The target is the catalytic subunit of molybdopterin synthase from Alphaproteobacteria. Its site combines a helical face, adjacent loops and a short strand, and offers both hydrophobic and charged side chains to a 93-residue minibinder. All structures and effects on binding described here come from computation, not laboratory measurement.

Target sequence: MSVTLQPDDFDISSELDALIGGRTSVGAAVTFTGLVRDMVKDQRISAMTLEHYPAMAQAELERIEAEAHAKWPDLTDSRIIHRFGTLEPGDRIVLVITLSSHRQVAFEAAEFIMDFLKTRAPFWKKESLADGQSDWVKASLKDDEALDRWKEQ

Starting binder, the first reference: QRLYRLPRLYIARDGDALKAWLFLGNRPPLEIDASHLQDANGNALYDYAEVVRDGDNLNITLIAPDGSTRTVRVPIADDPEELARRIEEAIRQ

Here is the predicted structure of the unmutated complex.
């Protein structure tokens, strides 16, 4: 399992193949990729800028990944790549890969990782609108509420 | 109240130094004095924190590497600098 913070795009197929590493005990692989959308709250955006503090962000993403492995002992492996810097509509933001012998474990672990990335990953973002305006995005309380379902397990 | 999400307190090593930050989500984080989160040799007394809102207060649970905990209670402030100061004071006591 590993976490990478990088400004550059990633190759999903290469990361998936590298993570599987020829292991035939893997029965399921889930890949999730978040993308920059062209609209936020009915306003067209031209870019999204993600800033982070490297030590803080790396430590928190590693903690989230470790929590997934603790919650699902059958989670064979995982991979997280999170981009930073200025991204444009359609750009990939994040890759999460989960591997297991069981598809339900791979799906659940990927969703768990994403729910916690959205709420605990210490990125702050600025969206640039098509008209040249920009502002820092306020965090959503709805994302925090999504985490409650995992506490019952 | 002008906070749109629960503040978070992050603790992590930056090189050899233990550091802490108050994260509000809509601005760069504020560095928190970490001198009371570590011993005289720089070993972490706490390396993780959880924040829960309870009315007009934040309950901040500091978690040690061995899993033991300490909870401090901090009145919520709208001003980020004042909230950081309150958190620092609560940790110090």
């Amino acid at each position: 399992m590993s976490v990478t913070l990088q400004p550059d795009d990633f190759d999903i197929s290469s990361e998936l193949d590298a993570l599987i590493g020829g292991r035939t005990s893997v029965g399921a692989a889930v890949t999730f990729t978040g993308l920059v959308r062209d609209m936020v709250k009915d306003q067209r955006i031209s870019a999204m800028t993600l800033e982070h503090y490297p030590a803080m962000a790396q430590a928190e993403l590693e903690r989230i990944e470790a929590e997934a492995h603790a919650k699902w002992p059958d989670l064979t492996d995982s991979r997280i790549i999170h981009r930073f810097g200025t991204l444009e509509p359609g750009d990939r933001i994040v890759l999460v890969i989960t591997l297991s012998s069981h598809r339900q474990v791979a799906f659940e672990a990927a969703e768990f990782i994403m729910d916690f990335l959205k709420t605990r990953a210490p990125f702050w973002k600025k969206e640039s609108l098509a008209d040249g305006q920009s502002d820092w995005v306020k965090a959503s309380l709805k994302d925090d509420e999504a985490l409650d379902r995992w506490k019952e397990q | 109240q002008r906070l749109y999400r629960l503040p978070r307190l992050y603790i992590a090593r930056d090189g050899d130094a233990l550091k802490a930050w108050l994260f509000l989500g809509n601005r760069p984080p504020l560095e928190i004095d970490a001198s009371h989160l570590q011993d005289a040799n720089g070993n972490a007394l706490y390396d993780y924190a959880e924040v829960v809102r309870d009315g007009d207060n934040l309950n901040i649970t500091l978690i040690a590497p061995d899993g033991s905990t300490r909870t401090v209670r901090v009145p919520i402030a709208d001003d980020p600098e004042e909230l950081a100061r309150r958190i620092e004071e609560a940790i110090r006591q």

## Round 1: position 21

By the model's reckoning, the p.Trp21Leu variant is a far weaker binder than the reference. Trp21, in the binder's second strand, rests against target Tyr53 and Met56. With leucine, no reliable complex emerges, suggesting that the smaller side chain cannot replace the broad indole surface.

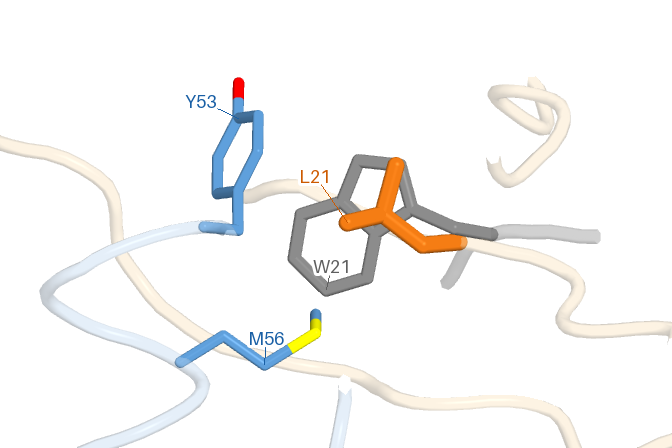
The p.Trp21Leu substitution beside target Tyr53 and Met56, with the old side chain gray, the new one orange and target residues blue. In every panel, a dashed line is a polar contact in that particular model; the discussion ignores those that don't recur across predictions.

## Round 2: positions 17 and 51

For predicted binding, p.Ala17Glu with p.Val51Thr is beneficial, and the variant becomes the reference. These positions, in the second and third strands, make no persistent target contact before or after. Binder Arg5 loses its packing against target Ala139. The contacts do not explain the gain, and neither substitution can be credited alone.

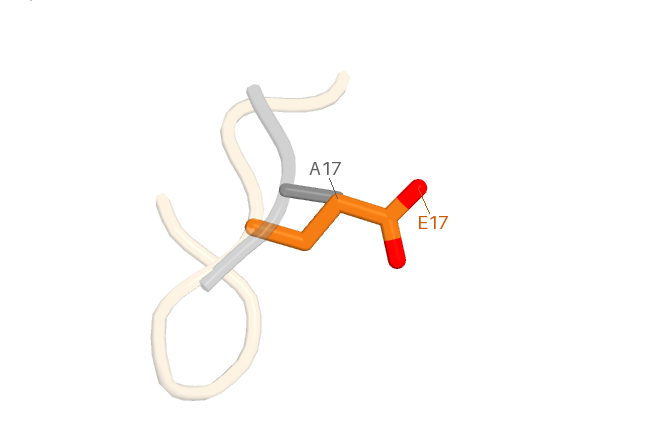
The p.Ala17Glu substitution, with no target residue near enough to draw.

## Round 3: position 3

Carrying p.Leu3Pro, the binder is essentially unchanged in predicted binding, so the reference stays. Neither residue at this loop position engages the target consistently. The binder repositions, its Arg5 gaining a salt bridge to target Asp144 while its Tyr48 loses a hydrogen bond to target Arg120. These changes may offset each other.

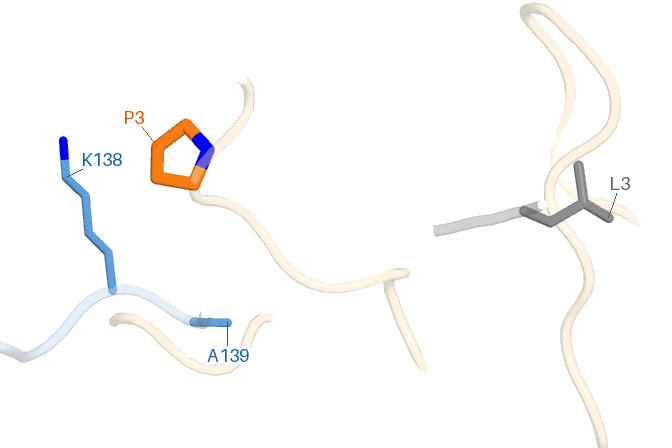
The p.Leu3Pro substitution with target Lys138 and Ala139.

## Round 4: position 23

The substitution modeled here is p.Phe23Ile, and it appears to impair binding severely. Phe23, in the second strand, lies against target Pro122, Phe123 and Trp124. Isoleucine leaves the placement of the binder uncertain. It is also hydrophobic, but its shorter, β-branched shape may fit this patch poorly.

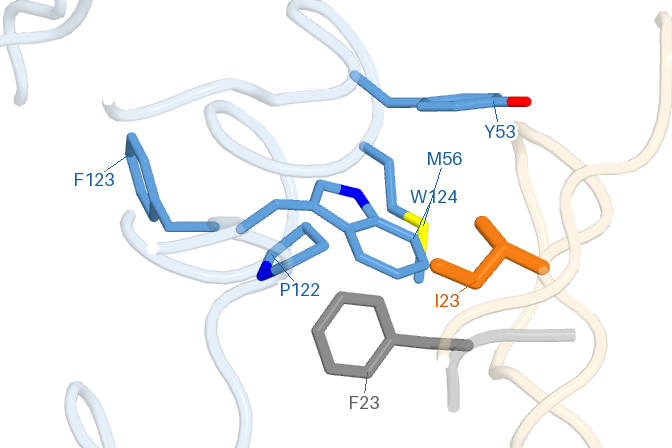
The p.Phe23Ile substitution with target Tyr53, Met56, Pro122, Phe123 and Trp124.

## Round 5: positions 2 and 10

Pairing p.Arg2Phe with p.Tyr10Trp gives a probable large impairment in predicted binding. Binder loop residue Arg2 only grazes target Leu141. Tyr10, in the first strand, contacts target Met56, Glu60 and Pro122 and hydrogen-bonds to the Arg120 backbone. The variant has no dependable docking position. Added bulk and loss of the tyrosine hydroxyl are plausible causes, although the substitutions are not separated.

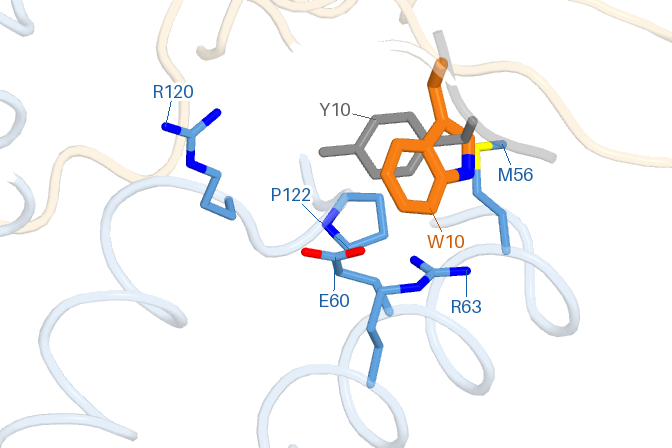
The p.Tyr10Trp substitution with target Met56, Glu60, Arg63, Arg120 and Pro122.

## Round 6: position 10

The model rates the p.Tyr10Asp variant a much weaker binder than the reference, and cannot place it with confidence. Aspartate removes the ring that covers target Met56 and Pro122, is probably too short to reach the Arg120 backbone, and may repel Glu60. Both replacements of Tyr10 are consistent with a need for a ring and hydroxyl in this particular geometry.

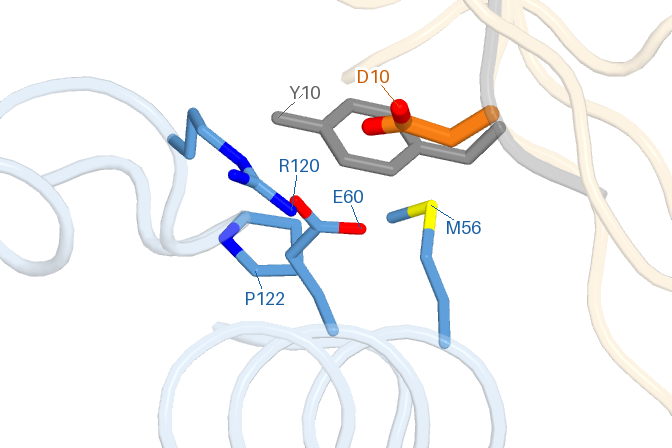
The p.Tyr10Asp substitution with target Met56, Glu60, Arg120 and Pro122.

## Round 7: position 23

For modeled binding to the target, p.Phe23Met is beneficial and is carried forward. Methionine keeps the contacts with target Pro122 and Trp124 but gives up Phe123. The binder settles differently, and its Asn26 now meets target Trp124 and hydrogen-bonds to the Lys125 backbone. A flexible, unbranched side chain may allow this fit while retaining a reach that isoleucine lacks.

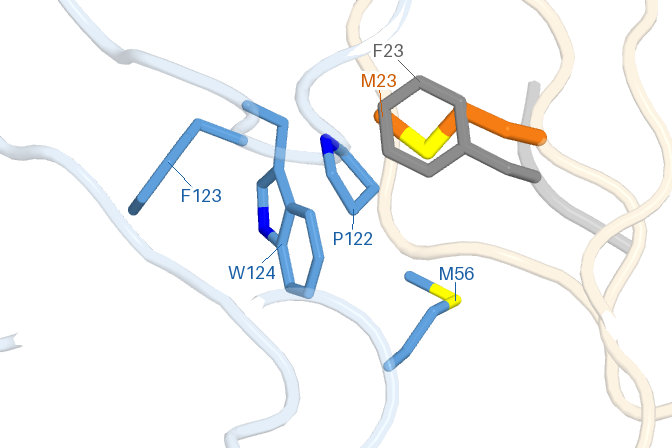
The p.Phe23Met substitution with target Met56, Pro122, Phe123 and Trp124.

## Round 8: position 12

With p.Ala12Gly, the binder is greatly impaired in predicted binding relative to the reference. Ala12, in the first strand, only brushes target Ala55, Met56 and Ala59, yet glycine yields no well-defined complex. Such light contacts hardly explain the loss. Glycine's flexibility may instead destabilize the strand that carries Tyr10.

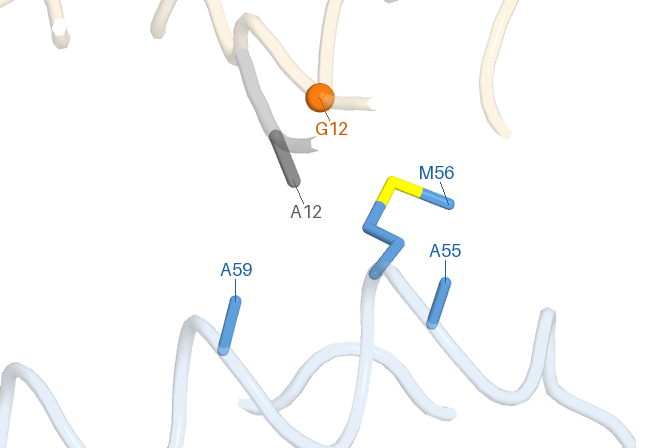
The p.Ala12Gly substitution with target Ala55, Met56 and Ala59.

## Round 9: position 48

Modeling p.Tyr48Asn indicates enhanced binding, and this variant becomes the reference. Tyr48, in the third strand, leans on target Arg63 and hydrogen-bonds to Arg120. Asparagine gives up that bond but both packs against and hydrogen-bonds to Arg63. Hydrogen bonds also form from the binder's Ile11 backbone to Arg63, and from its Asp14 and Lys19 to target Tyr53, while its Pro29 loses contact with Tyr53. The compact amide may let the sheet sit more favorably against the target.

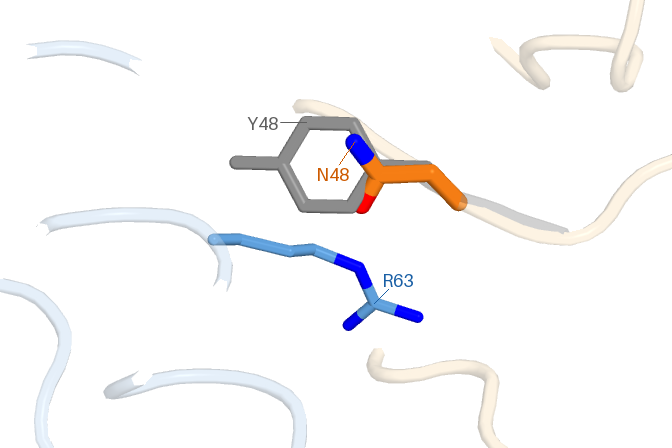
The p.Tyr48Asn substitution with target Arg63.

## Round 10: positions 29 and 78

For p.Pro29Ile with p.Asp78Met, the prediction is a probable major impairment of binding. Both lie in binder loops, where Pro29 nestles against target Met56 and Trp124 and Asp78 makes marginal contact with target Leu147. The variant cannot be positioned reliably. Loss of proline's backbone constraint could be responsible, but neither substitution is tested alone.

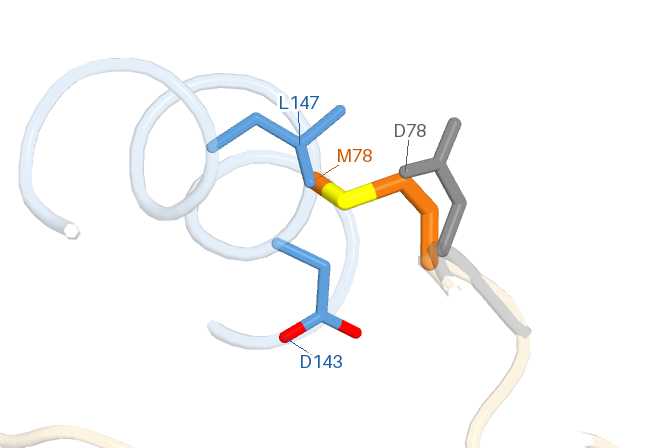
The p.Asp78Met substitution with target Asp143 and Leu147.

## Round 11: positions 7 and 29

By the model's estimate, the variant with p.Pro7Ile and p.Pro29Leu binds far more weakly than the reference. These binder loop prolines contact target Trp150 (Pro7) and Met56 and Trp124 (Pro29). No convincing complex forms without them. Proline rings stack well on tryptophan and stiffen loops, so either loss could matter even though the replacements are hydrophobic.

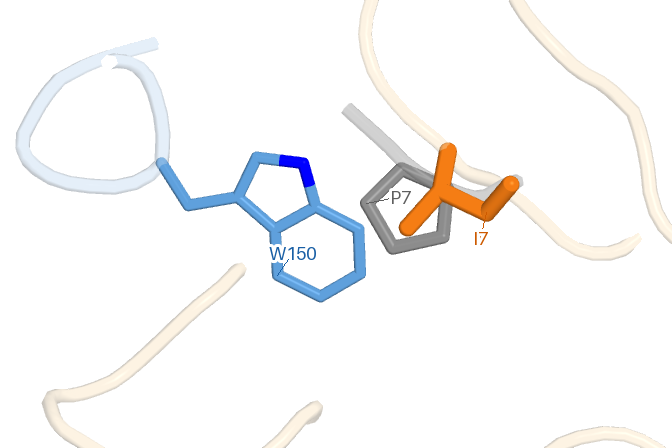
The p.Pro7Ile substitution with target Trp150.

## Round 12: position 25

For predicted binding, p.Gly25Leu is strongly detrimental. Gly25, in a binder loop, has no lasting target contact, whereas leucine reaches target Lys138. The binder moves, gaining Tyr4 packing on target Leu147 and an Arg5 salt bridge to target Asp144, but bringing its Arg2 near the like-charged target Lys151. Both hydrogen bonds to target Tyr53 disappear, as does binder Asn26's contact with Trp124. The new contacts apparently cannot compensate for those lost.

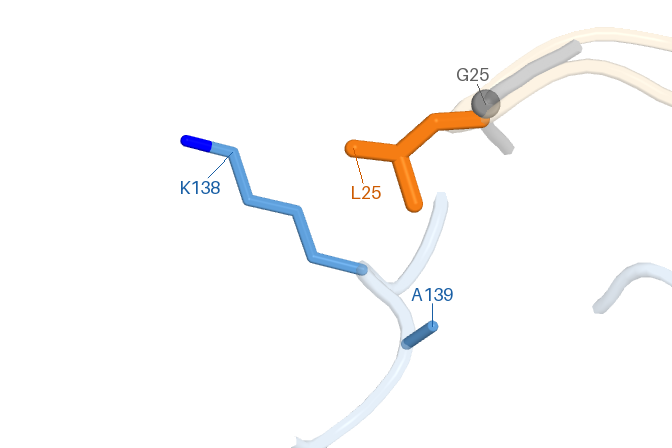
The p.Gly25Leu substitution with target Lys138 and Ala139.

## Round 13: positions 23 and 26

Carrying p.Met23Arg and p.Asn26Gly, the binder is severely impaired in computed binding. Binder Arg23 keeps the contact with target Pro122 and hydrogen-bonds to the Ala121 and Phe123 backbones, but loses Trp124. In the adjoining loop, Gly26 lacks asparagine's bond to target Lys125 and only skims Trp124 and residues 137–139. In the altered pose, binder Pro29 meets target Tyr53, but both hydrogen bonds to Tyr53 break. Reduced coverage of Trp124, to which both substitutions contribute, may underlie the loss.

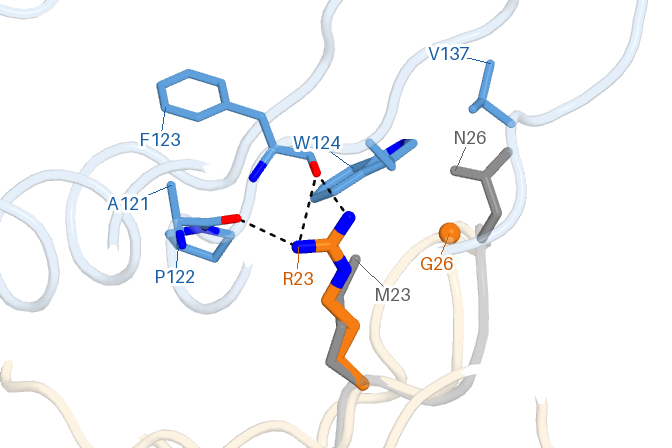
The p.Met23Arg and p.Asn26Gly substitutions with target Ala121, Pro122, Phe123, Trp124 and Val137.

## Round 14: position 11

In the model, p.Ile11Tyr appears to impair binding to the target. This first-strand position hydrogen-bonds to target Arg63 through its backbone, and tyrosine preserves that bond. However, the binder shifts and its Asn48 loses the hydrogen bond to Arg63, suggesting an indirect effect of the larger side chain.

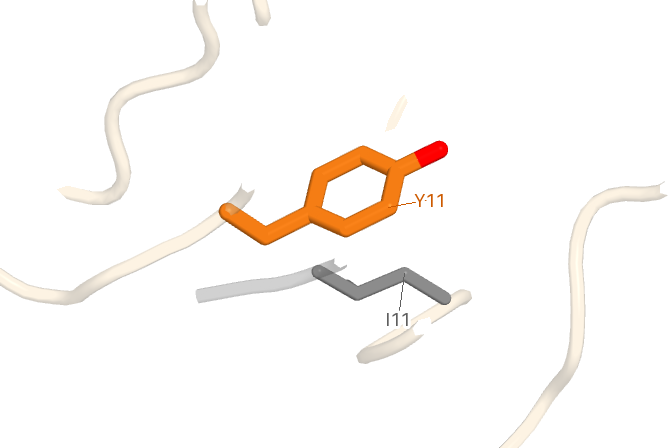
The p.Ile11Tyr substitution, with no target residue near enough to draw.

## Round 15: position 14

The computed effect of p.Asp14His on binding is a probable large impairment. Asp14, in the first strand, hydrogen-bonds to target Tyr53 and sits against Ala55. Histidine leaves the binding mode unresolved, perhaps because its bulkier ring cannot reproduce the short carboxylate's bond to the tyrosine.

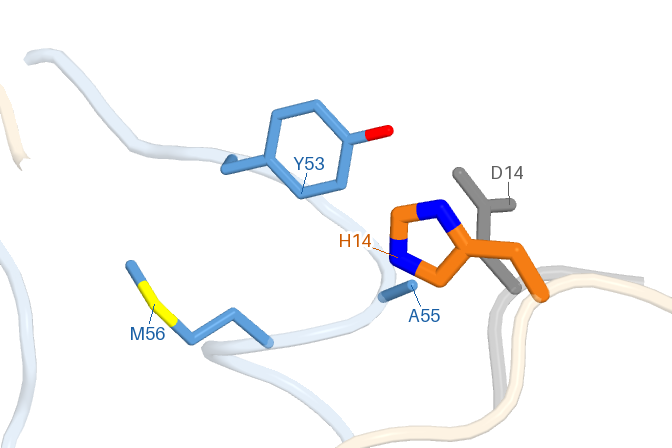
The p.Asp14His substitution with target Tyr53, Ala55 and Met56.

## Round 16: positions 14 and 83

The model judges the variant with p.Asp14Pro and p.Leu83Gln a far weaker binder than the reference. Proline still touches target Ala55 but cannot bond to Tyr53, and binder Lys19 also loses its Tyr53 bond as the pose changes. Position 83, in the binder's helix, has no stable target contact with either residue. The result fits a need for Asp14, although an effect of Gln83 on folding is not excluded.

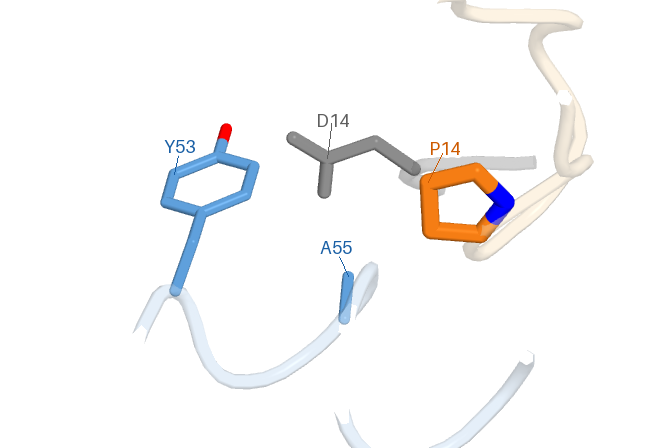
The p.Asp14Pro substitution with target Tyr53 and Ala55.

## Round 17: positions 29 and 76

For modeled binding, p.Pro29Val with p.Ile76Glu is highly detrimental. Binder Val29 retains target Met56 and Trp124 and adds Tyr53, while Glu76 loses the contact that isoleucine makes from its loop with target Trp150. The binder is displaced, its Asn26 trades target Trp124 for Lys138, and both hydrogen bonds to Tyr53 are lost. A loosened loop and a charge in place of hydrophobic packing could each contribute.

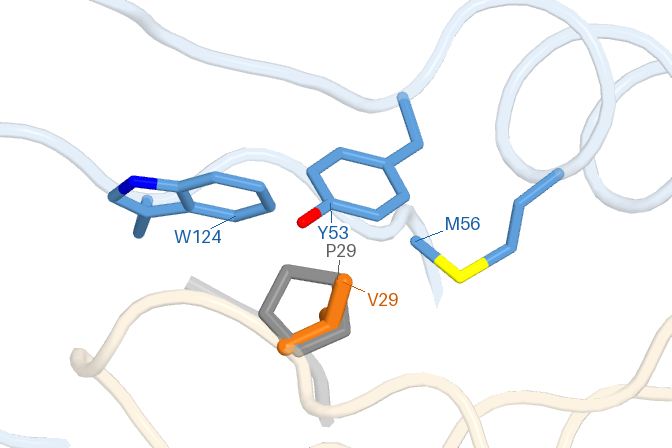
The p.Pro29Val substitution with target Tyr53, Met56 and Trp124.

## Overall best design

The best design is the reference from round 9, carrying p.Ala17Glu, p.Phe23Met, p.Tyr48Asn and p.Val51Thr. It is predicted to bind far better than the starting binder, with a confidently modeled interface.

Final sequence: QRLYRLPRLYIARDGDELKAWLMLGNRPPLEIDASHLQDANGNALYDNAETVRDGDNLNITLIAPDGSTRTVRVPIADDPEELARRIEEAIRQ

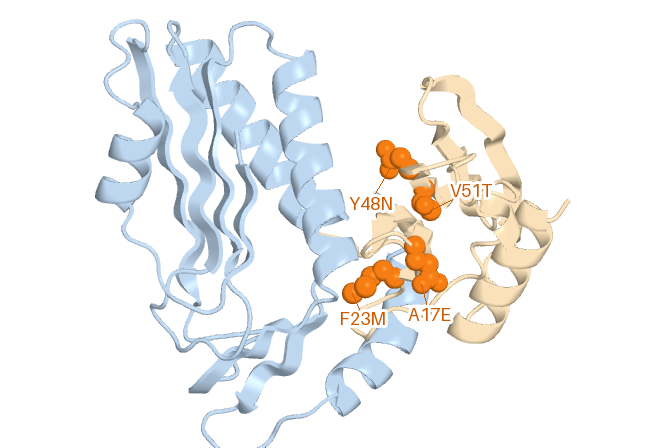
The whole final complex, with the target pale blue, the binder pale orange and side chains that differ from the start as orange spheres.

The predictions favor a hydrophobic center on target Tyr53, Met56, Pro122 and Trp124. It is covered by the binder's aromatic Tyr10 and Trp21, flexible Met23 and rigid Pro29, although Pro29 is only ever replaced alongside another residue. Around it, they favor well-placed hydrogen bonds: binder Asp14 and Lys19 to target Tyr53, Tyr10 to the Arg120 backbone, Asn26 to the Lys125 backbone, and Asn48 to Arg63. Nonpolar binder Pro7, Leu24 and Ile76 meet target Trp150, though their individual contributions are untested.

The predictions disfavor a smaller side chain at binder position 21, β-branching at 23, glycine at 12, added bulk at 11 or 25, and the tested replacements of Tyr10 and Asp14. New peripheral contacts do not rescue variants that lose the hydrogen bonds to target Tyr53.